Reading a nanobody interface with HapK

The starting design is a nanobody, a single antibody domain, directed at the REDY-like protein HapK from Mycobacteriaceae. All structures and binding outcomes here are computed predictions, not assay results.

Target sequence: MPISAVNTFRLRSGVTAEQFERFSADLDRPTCLAFDVVLGFEVYLVDGADGASEATGDVTGASADVVEIMTVSSWPEWERVRDSSPELKPVVQRFDELVEPGSVATLLTRKTTLPQEI

Starting nanobody: QVQLVESGGGSVQAGGSLRLSCAASGSIRPSLRMAWFRQAPGKGREGVAVIGLDEKYLDAVKGRFTISQDNAKNTLYLQMNSLKPEDTAMYYCAAVNTGLFSTQTLEEGYYNYWGQGTQVTVSS

The predicted pose of the binder on its target:
């Protein structure tokens, strides 16, 4: 069953949304989507939180600048790819340059499967 | 929460060897990444070694120190060979849960969990 990983984080001081968006478009998404295990990879810039200011940024109460949703066919297989694939070295290096240390949170989710009743 | 406990520190003559261990316990996730840091008296804390997609070392220890990991036991090791007096420091284990990617950074601010440290003293 596919897993959607919801990844949230803040950008480092001085890093613009455009810098992250360029990384996402040119390196992060193309590299990750080339793996067979990766079924989808969507990236969203956070424009704010409705009704709760900054109460739930990383889904626990801190603010976030970016939400990534990567859908994989097998989370254990993604973990093996993540930990062993040389193609990911430049992605990880650039990610670490742009993203605020300690701000990353990940929820592993699965899509609901019950059909809507009429 | 994650707890880290270092062991294996001690006193040794220059040229000697020590092996440090760090045991992680608590809520251990496969995304946990661990590294070694050190702090000499009167100096800031510096990254020594981290293991991710490959191994990354402080230049001063390359070729002498080896980081390794036993995933089944959630244990990180640092084999320290050819020790020098300037390696004298408190050695800390540090950890962080990464998101989609493994970390390869020796930046102190990246790590959320810290042990109490183990002292390494190298005599001339």
């Amino acid at each position: 069953m596919p897993i959607s990983a919801v990844n949230t984080f803040r950008l480092r001081s001085g890093v613009t949304a455009e810098q992250f968006e360029r990384f996402s478009a040119d390196l992060d998404r193309p590299t990750c989507l080339a793996f067979d295990v990766v079924l989808g990879f969507e990236v969203y810039l956070v424009d704010g939180a409705d009704g709760a200011s900054e109460a739930t940024g990383d889904v626990t109460g801190a603010s976030a600048d970016v939400v990534e949703i990567m859908t994989v066919s097998s989370w254990p297989e993604w973990e093996r790819v993540r930990d062993s694939s040389p193609e990911l070295k430049p992605v990880v290096q650039r990610f670490d340059e742009l993203v605020e240390p300690g701000s990353v949170a990940t929820l592993l989710t699965r899509k609901t499967t019950l059909p809507q009743e009429i | 929460q994650v707890q880290l406990v270092e062991s294996g520190g001690g006193s040794v003559q220059a040229g000697g060897s020590l092996r440090l261990s760090c045991a992680a316990s608590g809520s251990i996730r496969p995304s946990l990444r661990m590294a070694w840091f050190r702090q000499a008296p009167g100096k800031g804390r510096e990254g020594v070694a981290v293991i991710g997609l490959d191994e990354k070392y402080l230049d001063a220890v390359k070729g002498r120190f080896t980081i390794s990991q036993d995933n089944a036991k959630n244990t990180l090791y640092l084999q320290m060979n050819s020790l020098k007096p300037e390696d004298t420091a408190m050695y800390y284990c540090a950890a962080v849960n990464t998101g989609l990617f493994s970390t390869q950074t020796l930046e102190e601010g990246y790590y959320n969990y810290w042990g109490q440290g183990t002292q390494v003293t190298v005599s001339s």

Numbering runs sequentially along each chain, not by an antibody scheme. The nanobody's CDR3 loop sets Leu100 against the target's Asn7, Phe41, Met70 and Trp75, and Phe101 against Cys32, Trp78, Val91, Val92 and Phe95. Its Glu107 pairs with target Arg12, while CDR2 meets the stretch from Asp83 to Lys89. Each design modifies the baseline, the best design so far, and substitutions always refer to the nanobody.

What does Y110Q do in CDR3? Prediction: it ranks lower. Tyr110 rests on the target's loop residue Pro101, whereas the glutamine design cannot be placed reliably. Aromatic rings stack well on proline, which a flexible amide probably cannot imitate. The baseline stays.

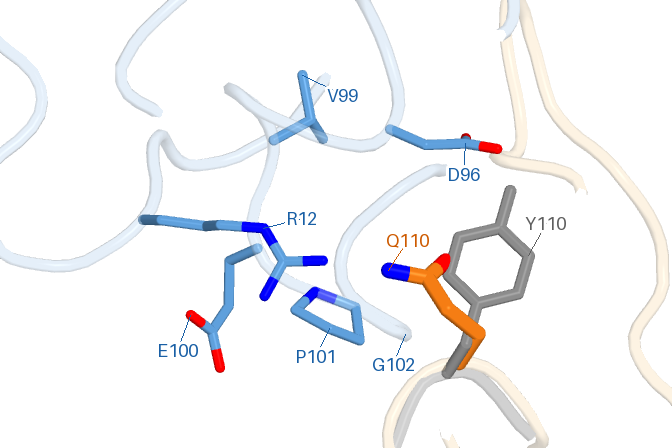
Y110Q overlaid on the earlier pose near target Pro101, with the old side chain gray, the new one orange and target residues blue. The close-ups each come from a single predicted structure, whose polar contacts are dashed; a bond that most other predictions lack is treated as absent in the text.

How do L100I and F101Y fare together in CDR3? Prediction: the pair scores above the baseline and replaces it. Ile100 keeps target Asn7, Met70 and a backbone hydrogen bond to Trp78, exchanging Phe41 and Trp75 for Ala5. Tyr101 still packs against Val91 and Phe95 and now hydrogen-bonds to Asp28 and Glu68. Its hydroxyl plausibly suits this partly acidic site, though neither substitution is tested alone.

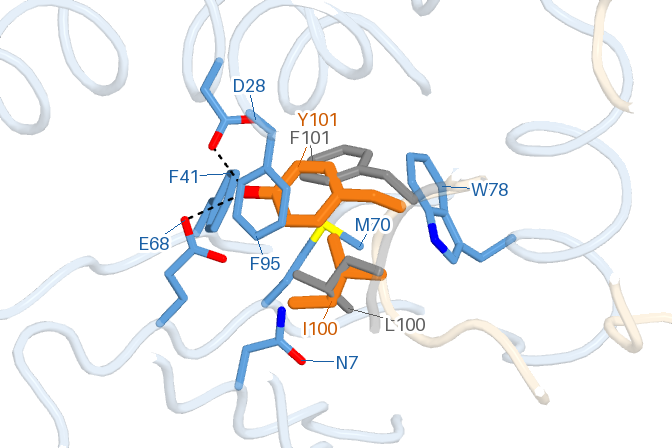
L100I and F101Y among target Asn7, Asp28, Glu68, Met70 and Phe95.

What about D54L in CDR2 with E107Y? Prediction: the ranking hardly moves, and the baseline stays. Salt bridges to target Lys89 and Arg12 give way to packing, Leu54 on Lys89 and Gln93, Tyr107 on Pro101 and Gly102. New bridges from nanobody Arg29 to Glu79 and Lys56 to Asp96 may compensate.

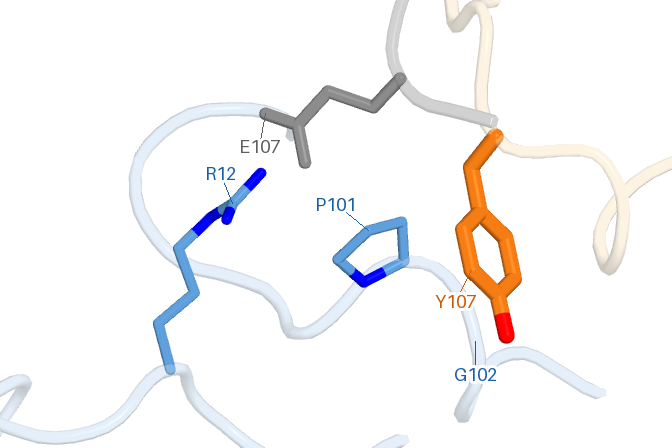
E107Y beside target Arg12, Pro101 and Gly102.

And E107W with Y110S? Prediction: this design ranks worse and is dropped. Trp107 trades the Arg12 bridge for packing on target Pro101 and Gly102, while Ser110 leaves Pro101 and only grazes Gly102. A ring at 107 apparently cannot make up for both losses.

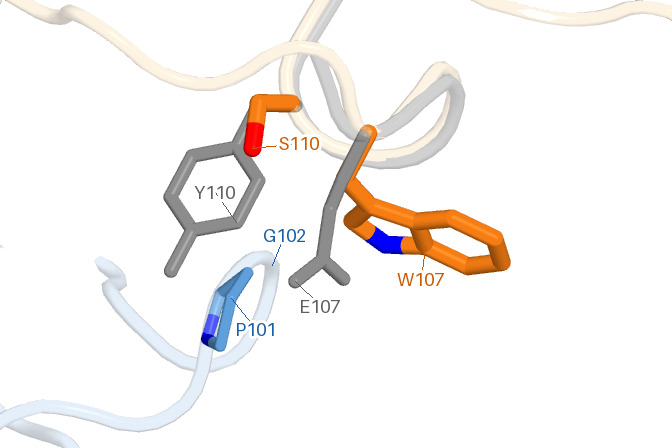
E107W and Y110S by target Pro101 and Gly102, with the old binder overlaid on the new pose.

What follows from L53G in CDR2 and T98G in CDR3? Prediction: binding is less likely, by the model, so the baseline holds. Leu53 lies against target Asp83, Ser84 and Lys89, but glycine merely brushes Asp83. Position 98 swaps a faint touch on Arg82 for one on Thr106. The pose shifts and the Arg12 bridge disappears, perhaps because glycines remove packing and loosen the loops.

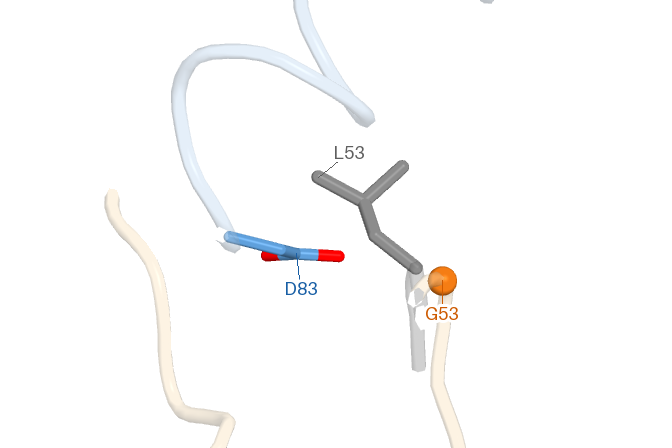
L53G near target Asp83, with the old binder overlaid on the new pose.

How does the interface respond to I100V and Y101D? Prediction: the design scores far below the baseline and is discarded. No dependable pose emerges. Valine offers less bulk to target Ala5, Asn7 and Met70, and aspartate would replace a ring with a negative charge near Asp28 and Glu68, inviting repulsion.

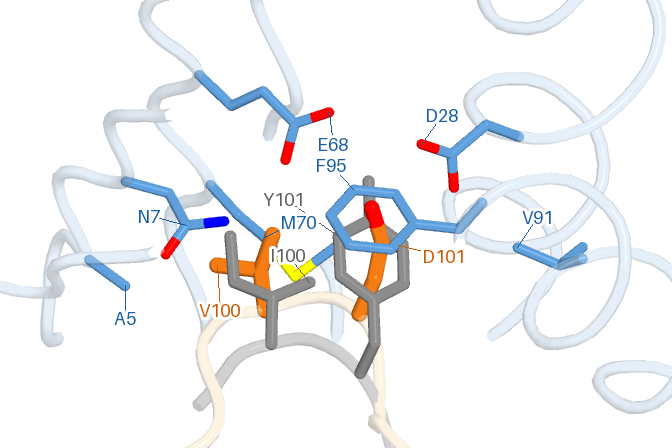
I100V and Y101D with target Ala5, Asn7, Asp28, Glu68 and Met70.

What happens with L53N and I100Y? Prediction: this pair ranks far lower and is set aside. The model settles on no convincing arrangement. Tyrosine may be too large for the site by target Met70, and asparagine may pack less well than leucine against Lys89; their effects cannot be separated.

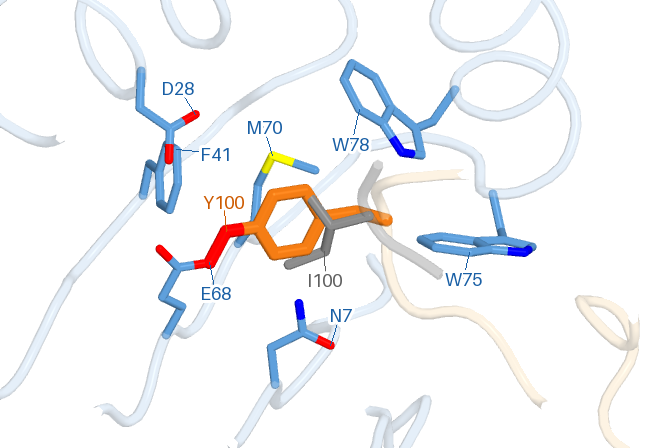
I100Y among target Asn7, Phe41, Met70 and Trp78.

What comes of L53M with T105S in CDR3? Prediction: the design ranks higher and becomes the baseline. Flexible Met53 keeps leucine's contacts and adds target Ser85, while Ser105, like threonine, only skims Asp96. Elsewhere, nanobody Arg29 bridges to Glu79 and Tyr110 hydrogen-bonds to Asp96, so the gain has no single clear source.

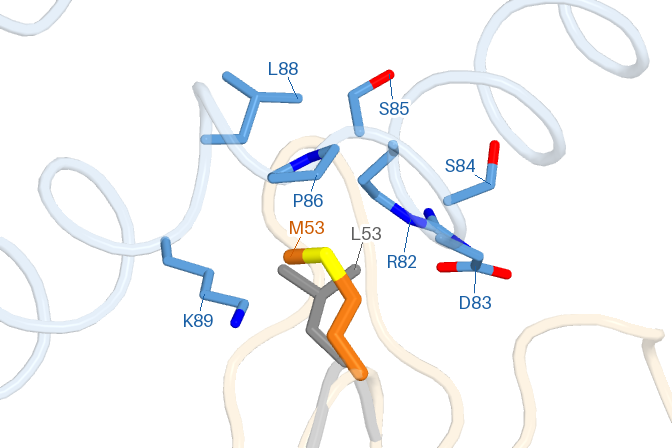
L53M along target Asp83, Ser84, Ser85 and Lys89.

What does Y110W do? Prediction: it is helpful and is carried forward. Tryptophan gives up tyrosine's hydrogen bond to target Asp96 but keeps packing on Asp96 and Pro101 and reaches Phe95 and Val99. Nanobody Thr103 now bonds to Asp96. With the glutamine and serine designs, this suggests that the patch rewards a broad aromatic face.

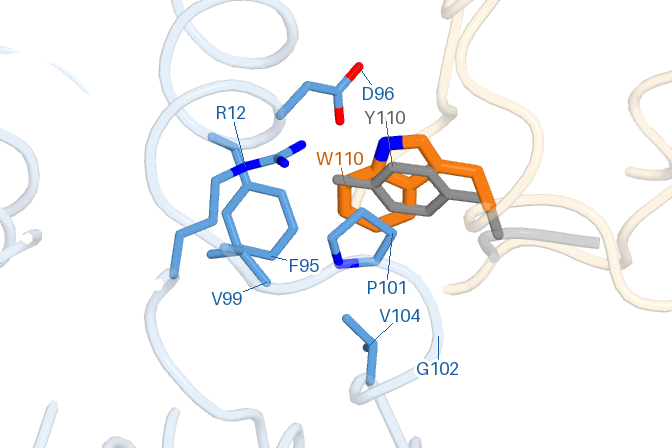
Y110W against target Phe95, Asp96, Val99 and Pro101.

How does D54Y compare? Prediction: it ranks worse, leaving the baseline in place. Tyrosine packs on target Lys89 instead of forming a salt bridge, and the Thr103 bond to Asp96 goes. Charge pairing seems preferable here, although the earlier Leu54 design shows that its loss can be absorbed alongside another substitution.

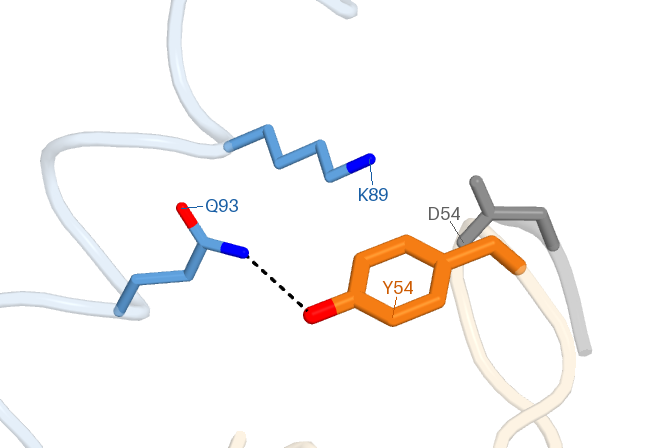
D54Y near target Lys89 and Gln93.

What is the effect of E107K? Prediction: it is very harmful and is not kept. Lysine finds a salt bridge to target Asp96 but puts a positive charge beside Arg12, glutamate's former partner. Since the design with uncharged Tyr107 held level, repulsion probably matters beyond the lost bridge.

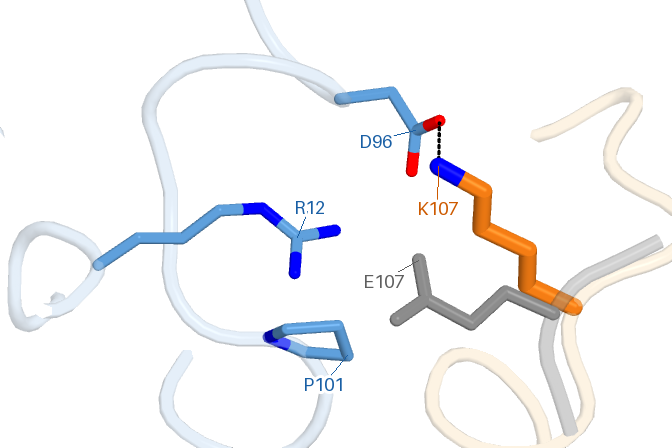
E107K with target Arg12, Asp96 and Pro101.

What about R29K in CDR1 with T98L? Prediction: by the model, this design is more likely to bind, and it becomes the baseline. Lys29 forfeits arginine's bridge to target Glu79 and has no stable partner. Leu98 packs on Arg82, which threonine scarcely reached, plausibly using the hydrocarbon portion of that long side chain.

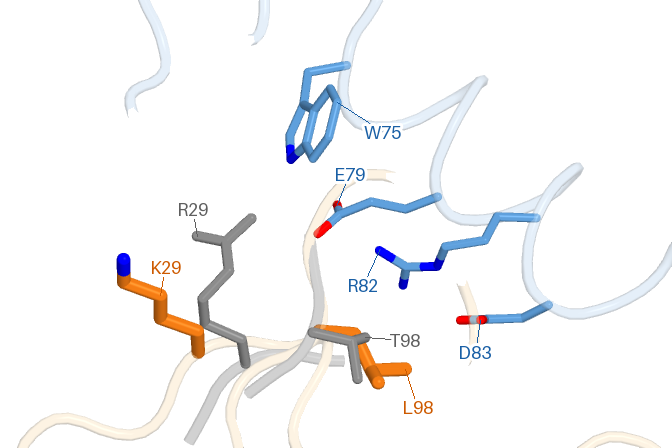
R29K and T98L near target Glu79 and Arg82.

Where does the reversion M53L rank? Prediction: about level, so methionine stays. Leucine keeps target Asp83, Ser84 and Lys89 and touches Leu88 instead of Ser85, while nanobody Ser102 loses its bond to Asp83. Either hydrophobic side chain appears to serve.

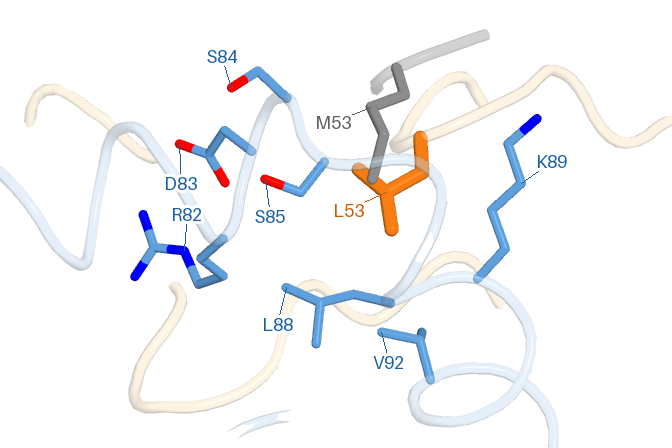
M53L beside target Asp83, Ser85, Leu88 and Lys89.

What does P30G do in CDR1? Prediction: it is harmless but brings no gain, and is not adopted. Pro30 has no lasting target contact in this baseline, and glycine barely reaches Glu79, so little seems at stake.

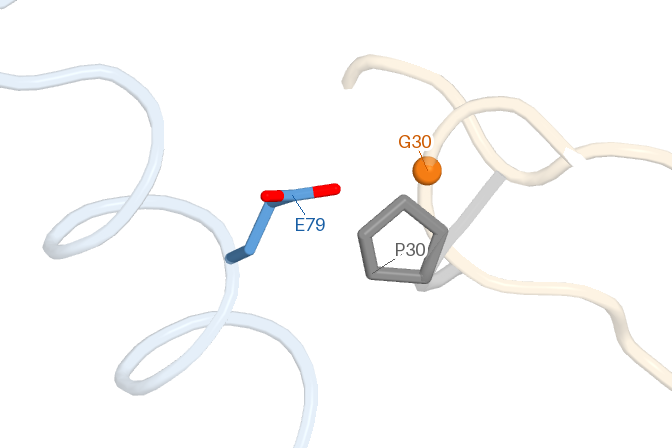
P30G near target Glu79.

How do K29R and M53L fare together? Prediction: they score about the same as the baseline, which stands. Arg29 does not recover its bridge to target Glu79, and Leu53 again trades Ser85 for Leu88. As M53L alone is neutral, position 29 appears indifferent to this exchange, pointing to Leu98 as the likelier source of the earlier gain.

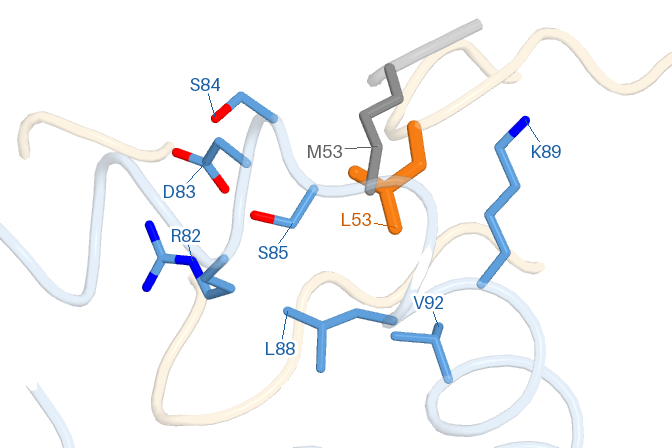
M53L among target Asp83, Ser84, Leu88 and Lys89.

What results from S102Q and Q104H in CDR3? Prediction: the design ranks far worse and is dropped. Gln102 preserves serine's packing on target Arg82 and hydrogen bond to Asp83, and His104 loses only glancing contacts with Val92 and Asp96. These contacts do not explain so large a fall.

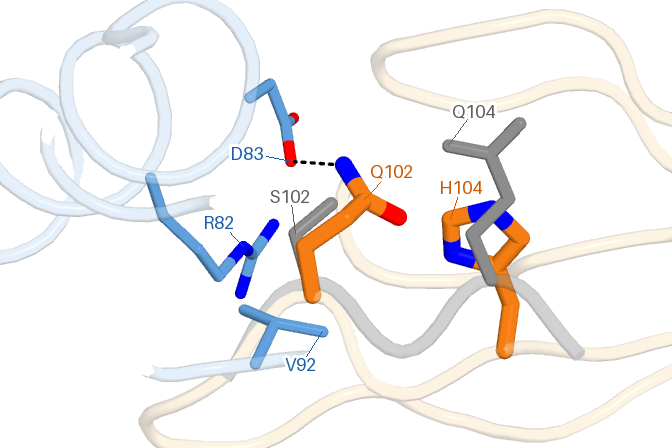
S102Q and Q104H near target Arg82, Asp83 and Val92.

The best design overall carries R29K, L53M, T98L, L100I, F101Y, T105S and Y110W. It ranks far above the start, with a confidently predicted interface.

Final nanobody: QVQLVESGGGSVQAGGSLRLSCAASGSIKPSLRMAWFRQAPGKGREGVAVIGMDEKYLDAVKGRFTISQDNAKNTLYLQMNSLKPEDTAMYYCAAVNLGIYSTQSLEEGWYNYWGQGTQVTVSS

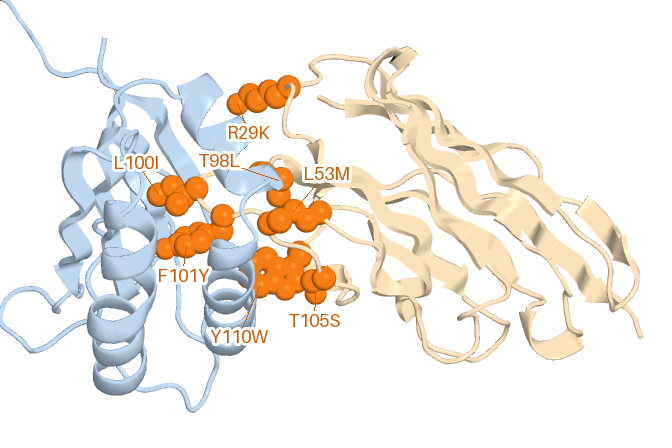
The final complex, with the target pale blue, the nanobody pale orange and side chains that differ from the start as orange spheres.

Against HapK, the predictions favor an interface carried mainly by CDR3. Position 100 suits a medium aliphatic side chain such as isoleucine against the target's strand residues Ala5, Asn7 and Met70. Position 101 suits tyrosine, with its ring on Val91 and Phe95 and its hydroxyl toward Asp28 and Glu68. Position 110 favors a large aromatic spanning Phe95 to Pro101, and position 98 appears to favor leucine against Arg82. In CDR2, methionine or leucine at 53 covers Asp83, Ser84 and Lys89. Acidic residues at 54 and 107 complement target Lys89 and Arg12, while positions 29 and 30 tolerate the changes tried.

The predictions argue against a positive charge at 107, glutamine at 110 and tyrosine at 54. On the weaker evidence of paired substitutions, they also discourage valine or tyrosine at 100, aspartate at 101, serine at 110, glycine or asparagine at 53, glycine at 98, and glutamine at 102 together with histidine at 104.